Engineer: One isoleucine stands out on this target: it sits near the start of a helix, in the middle of the surface the binder covers. The target is the sulfur reduction protein DsrE from Ignatzschineria, and the binder is a 94-residue minibinder.
Target sequence: MFKLVIHISDKNLWQNAINNAHNTIKALHGSFDIRVIANGNAVQGYLDPEIRQKITDISHPNLQFIACNNSLVGQNITKEALNPADAKVTNIHIVPVAIIAIVEAQHEGFGYIKP
Starting binder: GALDKERLREIKRRLEEYKERYERAGFKAGPGDEAFLREMYEEIRELARKNLEDEDARRFVLAGLEIAMDEISDKYETASALITLTEKILRELS

Folding the sequences together gives this model.
């Protein structure tokens, strides 16, 4: 099983992170688990309609998009803004602390890249 | 030992006070914040290396400390990670 965490902390690098996830999935023929974990100002990318559509377009059951709760709170982003009830977009998962979620993934055997 | 647990509890309290101050300042860094967080990192790292017998727990804490310092431009996130790693050391010692 291929396991990868993509850590993004700079909102300007979202296209790189999306490309990394999508190209990895396209190159794989087996099972995978890919986690895109955003902290810092990168969490703002989830509110950008173009970025959110690209994330939704590449959605896969084994590809998760994750936001750091500390970053959301510090930037006044509500859960409702992140995951609107009436929108047809991929759900963004929330973790308390992105850095801890990254280390947890590494402990589970995930590779780590940061665009 | 017992003194090291007390140091870890003090580190946690100082980091929690830092986060509260950071929140009251409108999520803005102040002078000396980076130096403070680096001091906390060094103390936690020392205590982890000294006190954690379980190699998986030690690797977890040391890896988390490195990523937290790489993200030091986000001081609120870094402080949060340092608190969680300190709590993990305390749980391993109880």
């Amino acid at each position: 099983m291929f396991k990868l965490v993509i850590h993004i902390s700079d909102k300007n690098l979202w296209q790189n992170a999306i490309n990394n996830a999508h190209n990895t999935i396209k190159a794989l023929h087996g099972s995978f688990d890919i986690r895109v974990i955003a902290n810092g100002n990168a969490v703002q990318g989830y509110l950008d309609p173009e970025i959110r559509q690209k994330i939704t377009d590449i959605s896969h059951p084994n590809l998760q998009f994750i936001a750091c709760n500390n970053s959301l709170v510090g930037q006044n982003i509500t859960k409702e803004a992140l995951n609107p009830a009436d929108a047809k977009v991929t759900n963004i998962h929330i973790v308390p602390v992105a850095i801890i979620a990254i280390v947890e993934a590494q402990h589970e055997g995930f590779g780590y890249i940061k665009p | 030992g017992a003194l090291d647990k007390e140091r870890l509890r003090e580190i946690k309290r100082r980091l929690e006070e830092y986060k509260e101050r950071y929140e009251r300042a409108g999520f803005k860094a102040g002078p000396g914040d980076e130096a403070f967080l680096r001091e906390m990192y060094e103390e936690i790292r020392e205590l982890a290396r000294k006190n954690l017998e379980d190699e998986d727990a030690r690797r977890f804490v040391l890896a988390g400390l490195e990523i937290a310092m790489d993200e030091i431009s986000d001081k609120y996130e870094t402080a949060s990670a340092l608190i969680t790693l300190t709590e993990k050391i305390l749980r391993e010692l109880s």
Which residue is it, and what meets it?

Analyst: It is the target's Ile99. In the starting design, the binder's Ile67, Ala68, Glu71, Glu77 and Ala81 all touch it. Greasy neighbors, Ile100, Ile102 and Val103, continue along the same target helix, while polar groups lie around them: His7, Asn39, Asn70, His107 and Lys114. Nothing here is measured in a lab. The structures are computed, and each verdict rests on how favorably a structure prediction model rates the interface.

Engineer: Start with helix 3 of the binder. The first mutant carries two mutations, D56S near the start of that helix and I67L further along. How does it do?

Analyst: It comes out ahead of the starting design in the prediction, so both mutations are carried forward. Asp56 rests against the target's His107; Ser56 hydrogen-bonds to it instead. Ile67 touches Ile99, and Leu67 reaches both Ile99 and Ile102. A likely reason is that both new side chains suit their neighbors, one polar and one greasy, but the pair is tested together, so neither can claim the gain.

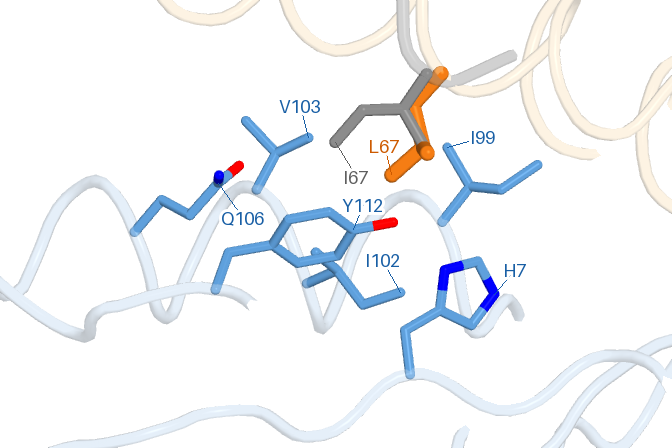
Close-up of I67L, with the old side chain in gray, the new one in orange and target residues in blue, including Ile99, Ile102 and Tyr112. The close-ups each come from a single predicted structure, whose polar contacts are dashed; the text counts only contacts that most of the models share.

Engineer: Now G64V, in the middle of helix 3, together with E77R on helix 4. What happens to that mutant?

Analyst: It scores far below the current lead, and neither mutation is kept. In the lead, Gly64 only grazes Ile99 and Val103. Glu77 does much more: it hydrogen-bonds to the target's Asn39 and to the backbone of Ala98 and Ile99, and it lies against Cys68. In the mutant, neither new residue is placed with any confidence, so its contacts can't be read. Arginine reverses the charge of glutamate, which probably disrupts that hydrogen-bonding network, though the added bulk of Val64 could also contribute.

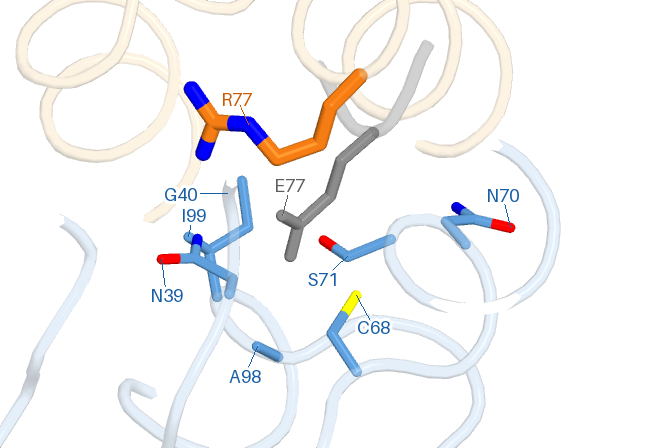
Close-up of E77R, with target residues including Asn39, Cys68, Ala98 and Ile99.

Engineer: Two quieter swaps on helix 4: S80T and L85I. Does the binder notice?

Analyst: The double mutant is predicted to be strongly deleterious, so the current lead stands. Yet the direct contacts change little. Thr80 keeps the hydrogen bond to the target's Asn70 but gives up Val97, and Ile85 still touches Ile100 as Leu85 does. Elsewhere, Ala68 loses Ile99, and Glu77 trades its hydrogen bond to Asn39 for one to Asn70. These shifts are too modest to explain so large a drop, and the pair doesn't show which mutation matters more.

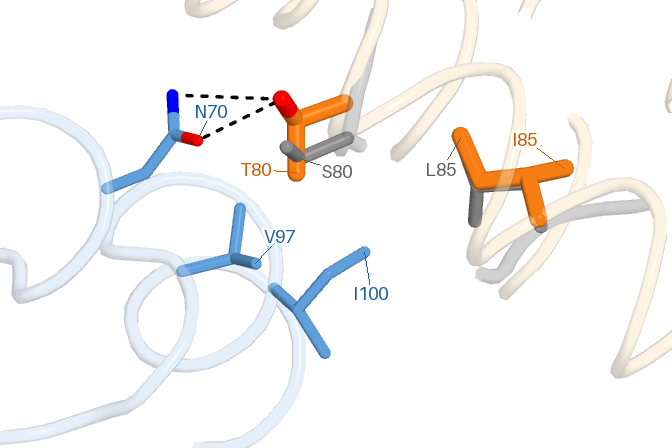
Close-up of S80T and L85I, with the target's Asn70, Val97 and Ile100.

Engineer: Back to the first half of helix 3, with S56T and F60L in one mutant. Better or worse?

Analyst: Much worse: it is expected to be a far weaker binder than the current lead, and both mutations are dropped. Ser56 hydrogen-bonds to the target's His107, while Thr56 makes only slight contact with it. Phe60 covers Val103, Glu104 and His107. Leu60 keeps Val103 and His107, and its backbone hydrogen-bonds to His107, but Glu104 is lost. The smaller leucine probably covers this corner less fully than the phenylalanine ring, although Thr56 may share the blame.

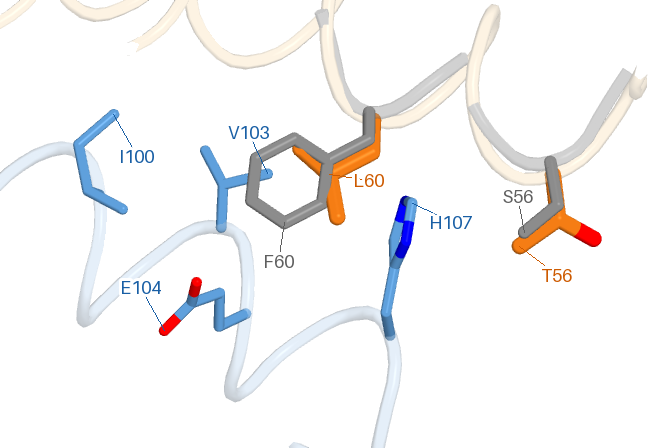
Close-up of F60L and S56T, with the target's Ile100, Val103, Glu104 and His107.

Engineer: D54N is a single mutation in the loop just before helix 3. What does removing that charge do?

Analyst: It is predicted to be neutral, and the current lead keeps Asp54. Neither Asp54 nor Asn54 holds a steady contact with the target, which probably explains why the change of charge goes unnoticed.

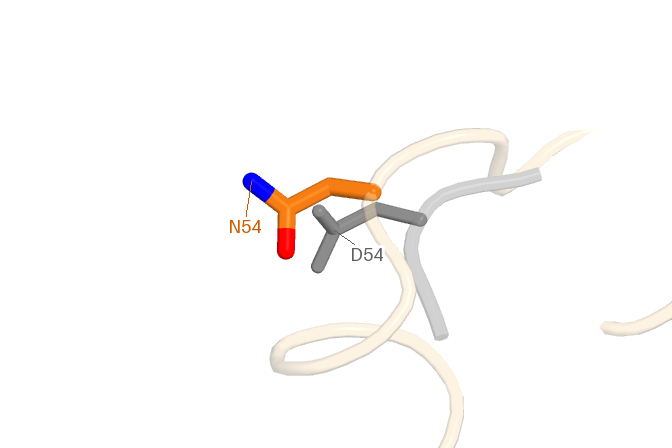
Close-up of D54N, with no target residue close enough to be drawn.

Engineer: The following mutant combines A68G in helix 3 with T84I in helix 4. One side chain shrinks and the other becomes greasier. What is the verdict?

Analyst: The pair is computed to be favorable, and it becomes the current lead. Ala68 touches the target's Ile99, whereas Gly68 only skims it. Thr84 touches Ile100, and Ile84 reaches Val97 as well. Ala63 also gains Val103 and Glu77 gains Val97, while Ser56 loses its hydrogen bond to His107. The greasier residue at 84 seems a natural match for Val97 and Ile100, but the test doesn't separate it from the glycine.

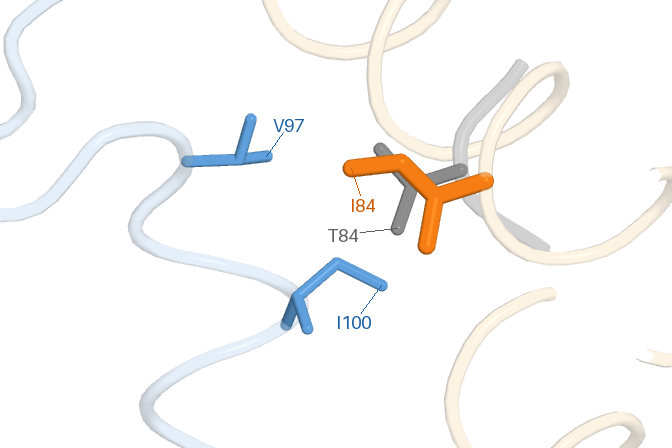
Close-up of T84I, with the target's Val97 and Ile100.

Engineer: Consider F27L, in a loop ahead of helix 3, alongside L67K. Can a lysine live at position 67?

Analyst: Not in this pairing, which falls far behind the current lead in the prediction. Phe27 covers the target's Val73 and Gly74, but Leu27 keeps only Gly74. Lys67 still touches Ile99 and Ile102 and adds a hydrogen bond to Tyr112. Ala63 loses Val103, and Glu71 loses its hydrogen bond to Asn39. Setting a charged group among isoleucines is probably costly, even with the new hydrogen bond, but the loss of the ring at 27 is mixed into the same result.

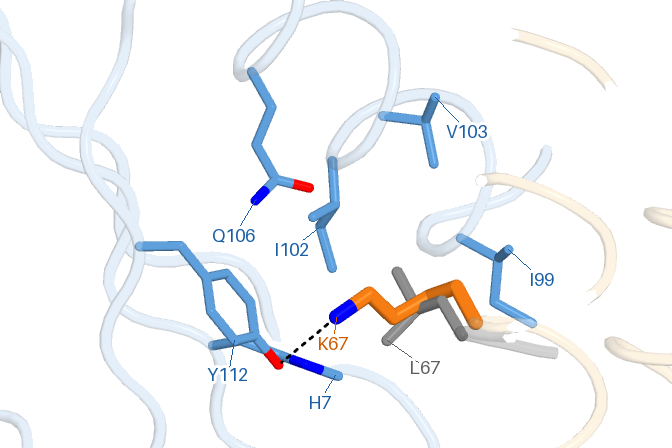
Close-up of L67K, with target residues including Ile99, Ile102 and Tyr112.

Engineer: R59K and F60H are neighbors in helix 3. How does the double mutant compare?

Analyst: It scores below the current lead, so Arg59 and Phe60 stay. Arg59 makes slight contact with the target's His107, and Lys59 makes none that lasts. His60 touches the same three residues as Phe60: Val103, Glu104 and His107. Away from the mutations, Ala63 loses Val103, and Asp74 loses its hydrogen bond to the backbone of Gly40. A smaller, more polar ring at 60 may fit less well beside Val103, but the two mutations can't be told apart.

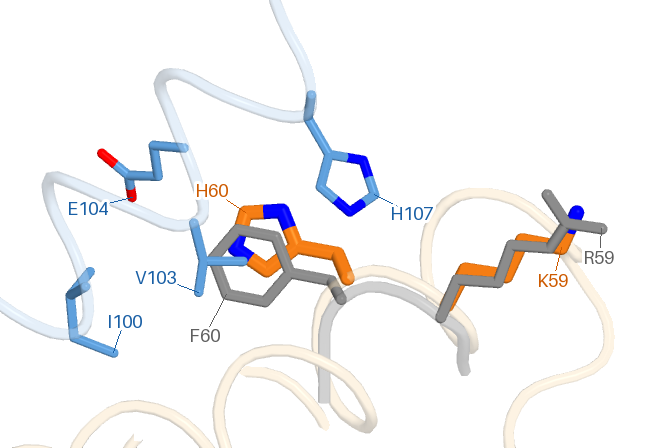
Close-up of F60H and R59K, with the target's Ile100, Val103, Glu104 and His107.

Engineer: D70E lengthens an acidic side chain on helix 3. Does that matter?

Analyst: The prediction puts it level with the current lead, and Asp70 is retained. Neither the aspartate nor the glutamate has a steady contact with the target, and the charge is the same, so there is little reason to expect a difference.

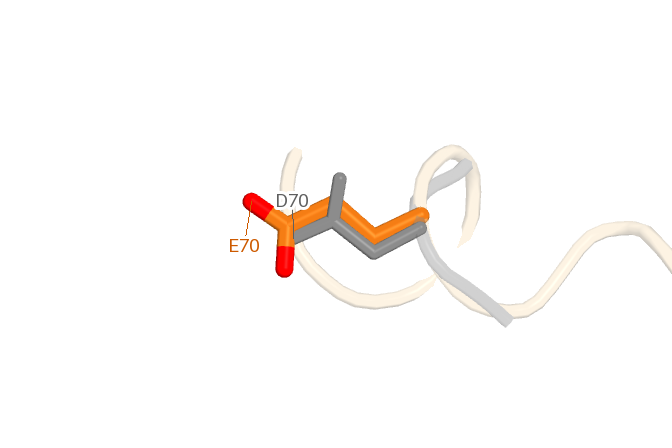
Close-up of D70E, with no target residue close enough to be drawn.

Engineer: L67K returns, this time with I84Y on helix 4. Does the new partner change the picture?

Analyst: This mutant is expected to be a weaker binder than the current lead, and neither mutation is kept. Lys67 touches the target's Ile99, Ile102, Val103 and Tyr112 and hydrogen-bonds to Tyr112. Tyr84 keeps Ile100 but loses the Val97 contact that Ile84 has. Ser56 regains its hydrogen bond to His107 and Ser80 touches Val97, while Ala63 loses Val103, Glu71 loses Asn39 and Asp74 loses the Gly40 backbone. Lysine now sits in two losing pairs despite gaining contacts, which hints that its charge is poorly placed among greasy residues, though neither pair isolates it.

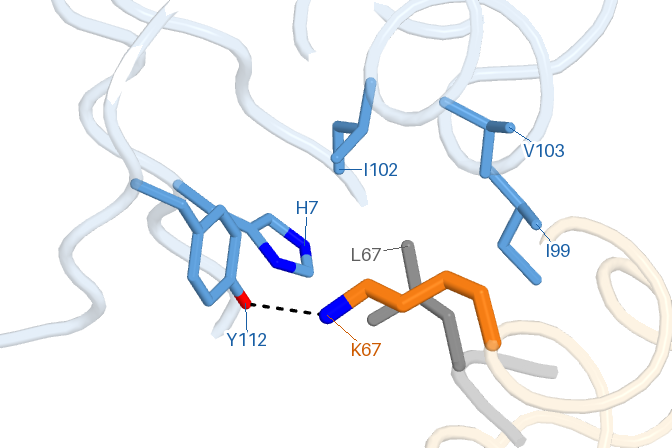
Close-up of L67K, with target residues including Ile99, Ile102, Val103 and Tyr112.

Engineer: Position 68 holds a glycine in the current lead. What does G68I do on its own?

Analyst: It is computed to be unfavorable, so Gly68 stays. Ile68 does gain firm contact with the target's Ile99, and Leu67 picks up Tyr112. But Glu71, one helical turn along, loses His7, Ile99 and its hydrogen bond to Asn39. The bulky side chain probably crowds the space that Glu71 needs. Because this is a single mutation, the drop belongs to it alone.

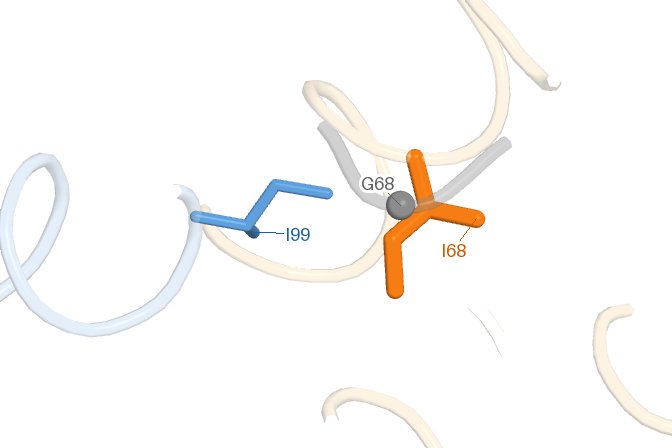
Close-up of G68I, with the target's Ile99.

Engineer: D74Q is another single mutation, in the loop between helices 3 and 4. It swaps a charge for a longer neutral side chain. Where does it land?

Analyst: It comes out ahead in the prediction and becomes the current lead. That is surprising on contacts alone. Asp74 hydrogen-bonds to the target's Ser71 and to the backbone of Gly40, while Gln74 only lightly touches Asn39 and Gly40. Ser56 regains its hydrogen bond to His107, and Ala63 loses Val103. The listed contacts don't explain the gain.

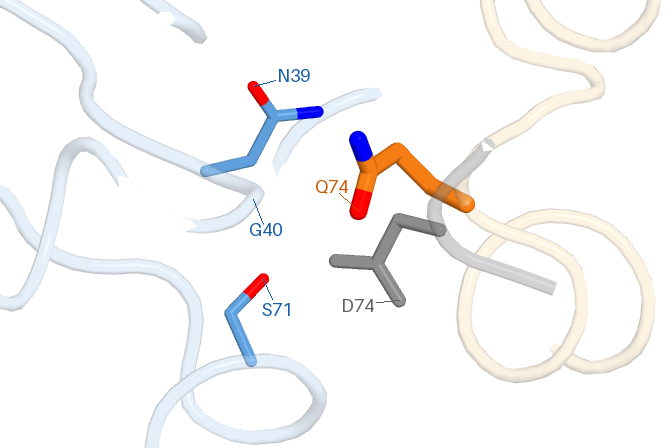
Close-up of D74Q, with the target's Asn39, Gly40 and Ser71.

Engineer: Now both interface glutamates change at once: E71D on helix 3 and E77M on helix 4. One keeps its charge and the other loses it. What follows?

Analyst: The mutant scores far below the current lead, and both glutamates are kept. Glu71 forms a salt bridge with the target's Lys114, hydrogen-bonds to Asn39 and touches His7 and Ile99. Glu77 hydrogen-bonds to Asn39 and to the backbone of Ala98 and Ile99, and it also lies against Cys68, Asn70 and Val97. The model can't settle where Asp71 or Met77 goes. Methionine lacks glutamate's charge and probably can't replace its hydrogen bonds, while aspartate may be too short; the pair doesn't divide the loss between them.

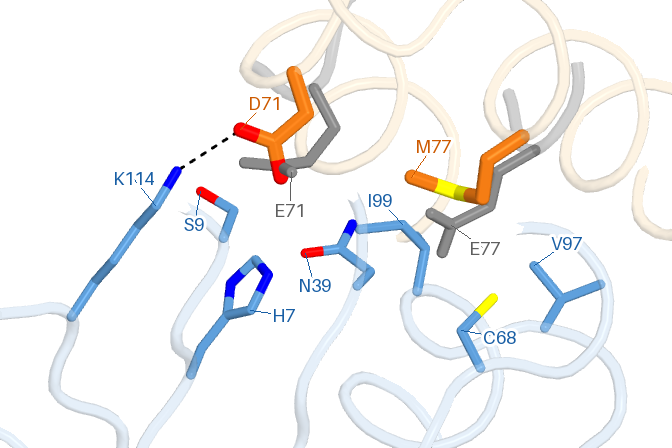
Close-up of E77M and E71D, with target residues including Asn39, Cys68, Ile99 and Lys114.

Engineer: What about L67A with E77K, which trims one contact residue and reverses the charge of another?

Analyst: It is predicted to be highly deleterious, and the current lead is unchanged. Leu67 covers the target's Ile99 and Ile102, and Glu77 holds the hydrogen bonds to Asn39 and the backbone of Ala98 and Ile99. Neither Ala67 nor Lys77 gets a reliable position. The opposite charge at 77 is a likely problem, as alanine's small size may be at 67, but their shares are unknown.

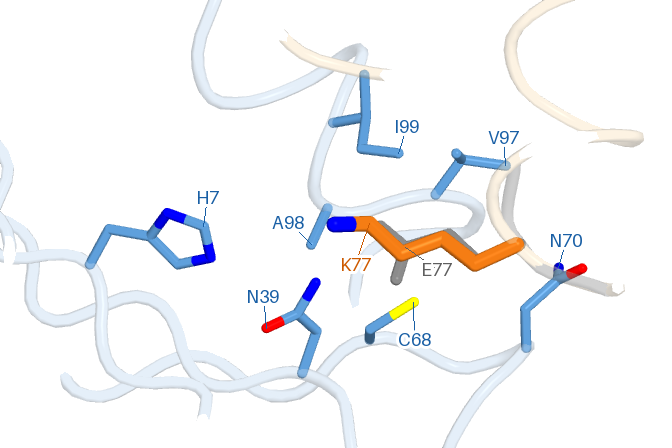
Close-up of E77K, with the mutant laid onto the earlier design's pose and target residues including Asn39, Cys68, Ala98 and Ile99.

Engineer: And the opposite approach at 67, a large aromatic: L67W, paired with E71P in the same helix?

Analyst: The pair lands far behind the current lead in the prediction, so Leu67 and Glu71 remain. With these mutations, the model has no dependable placement for Trp67 or Pro71. Proline tends to break helices and can't form the salt bridge to the target's Lys114, so it is a probable cause. Trp67 therefore gets no clean test here.

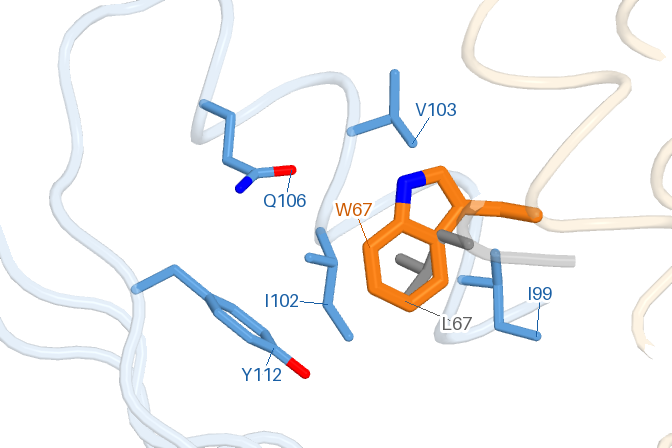
Close-up of L67W, with target residues including Ile99, Ile102 and Tyr112.

Engineer: Return to the loop residue at 27, with F27Y alone. Does a hydroxyl on the ring change anything?

Analyst: No clear change: it ranks about even with the current lead, and Phe27 stays. Tyr27 touches the target's Val73 and Gly74, just as Phe27 does, while Glu77 loses its contact with Ala98. Keeping the aromatic ring probably keeps most of what this position offers.

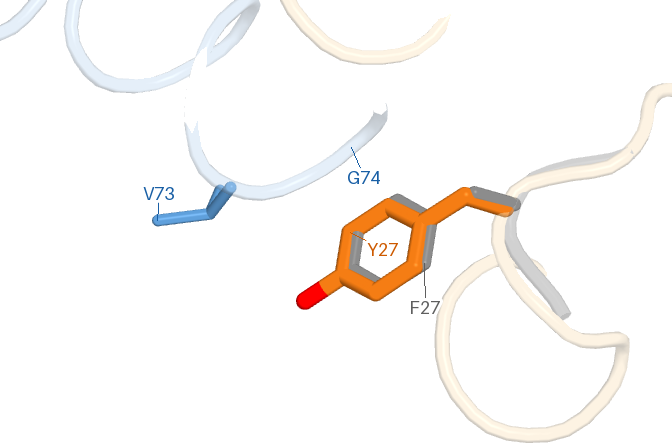
Close-up of F27Y, with the target's Val73 and Gly74.

Engineer: A63Y puts a much larger side chain on helix 3. Is the extra size useful?

Analyst: It is predicted to be neutral, and Ala63 is retained. Both Ala63 and Tyr63 make only slight contact with the target's Val103, and Glu77 again loses Ala98. The added size seems to find little new surface to cover.

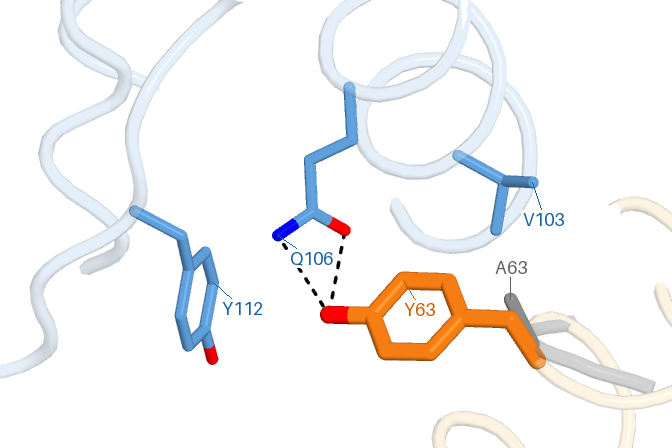
Close-up of A63Y, with the target's Val103, Gln106 and Tyr112.

Engineer: So which design stands at the end, and how far is it from the start?

Analyst: The best design is the one that gained D74Q. It carries D56S, I67L, A68G, D74Q and T84I, and it is expected to be a far stronger binder than the starting design, with its interface predicted confidently. Whether it really binds is unknown.
Final binder: GALDKERLREIKRRLEEYKERYERAGFKAGPGDEAFLREMYEEIRELARKNLEDESARRFVLAGLELGMDEISQKYETASALIILTEKILRELS

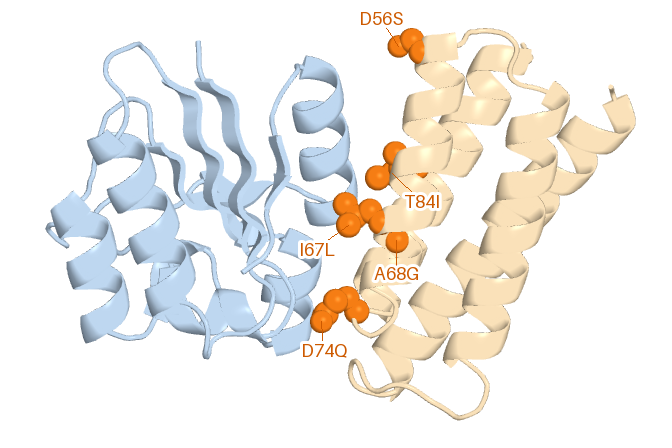
The whole final complex, with the target in pale blue, the binder in pale orange and the side chains that differ from the start as orange spheres.

Engineer: What does this target want from a binder, then?

Analyst: The predictions favor a greasy center with well-placed acids around it. At the center, Leu67 covers the target's Ile99 and Ile102, while Ile84 and Leu85 cover Ile100, with Ile84 also reaching Val97. Lysine, alanine and tryptophan at 67 all appear in losing mutants, but always with a partner, so leucine is favored rather than proven best.

Engineer: And the acids?

Analyst: Keep glutamate at 77, where it serves Asn39 and the backbone of Ala98 and Ile99. Arginine, methionine and lysine there all sit in mutants that fall far behind, though never alone. Keep glutamate at 71 for Lys114 and Asn39; the aspartate and proline mutants fail too, again in pairs.

Engineer: Which other positions need care?

Analyst: An aromatic suits 27, where phenylalanine and tyrosine rank alike beside Val73 and Gly74. Phenylalanine is favored at 60, against Val103, Glu104 and His107. Ser56 and Ser80 offer small polar groups to His107 and Asn70, and their threonine versions appear only in losing pairs. Position 68 should stay small, since isoleucine alone is unfavorable there. Glutamine beats aspartate at 74, for reasons the contacts don't show. Positions 54, 63 and 70 tolerate the single changes tried, so they offer little to gain from those swaps. Above all, avoid placing a positive charge at 77 or crowding Glu71, and don't judge a mutation by its number of contacts alone.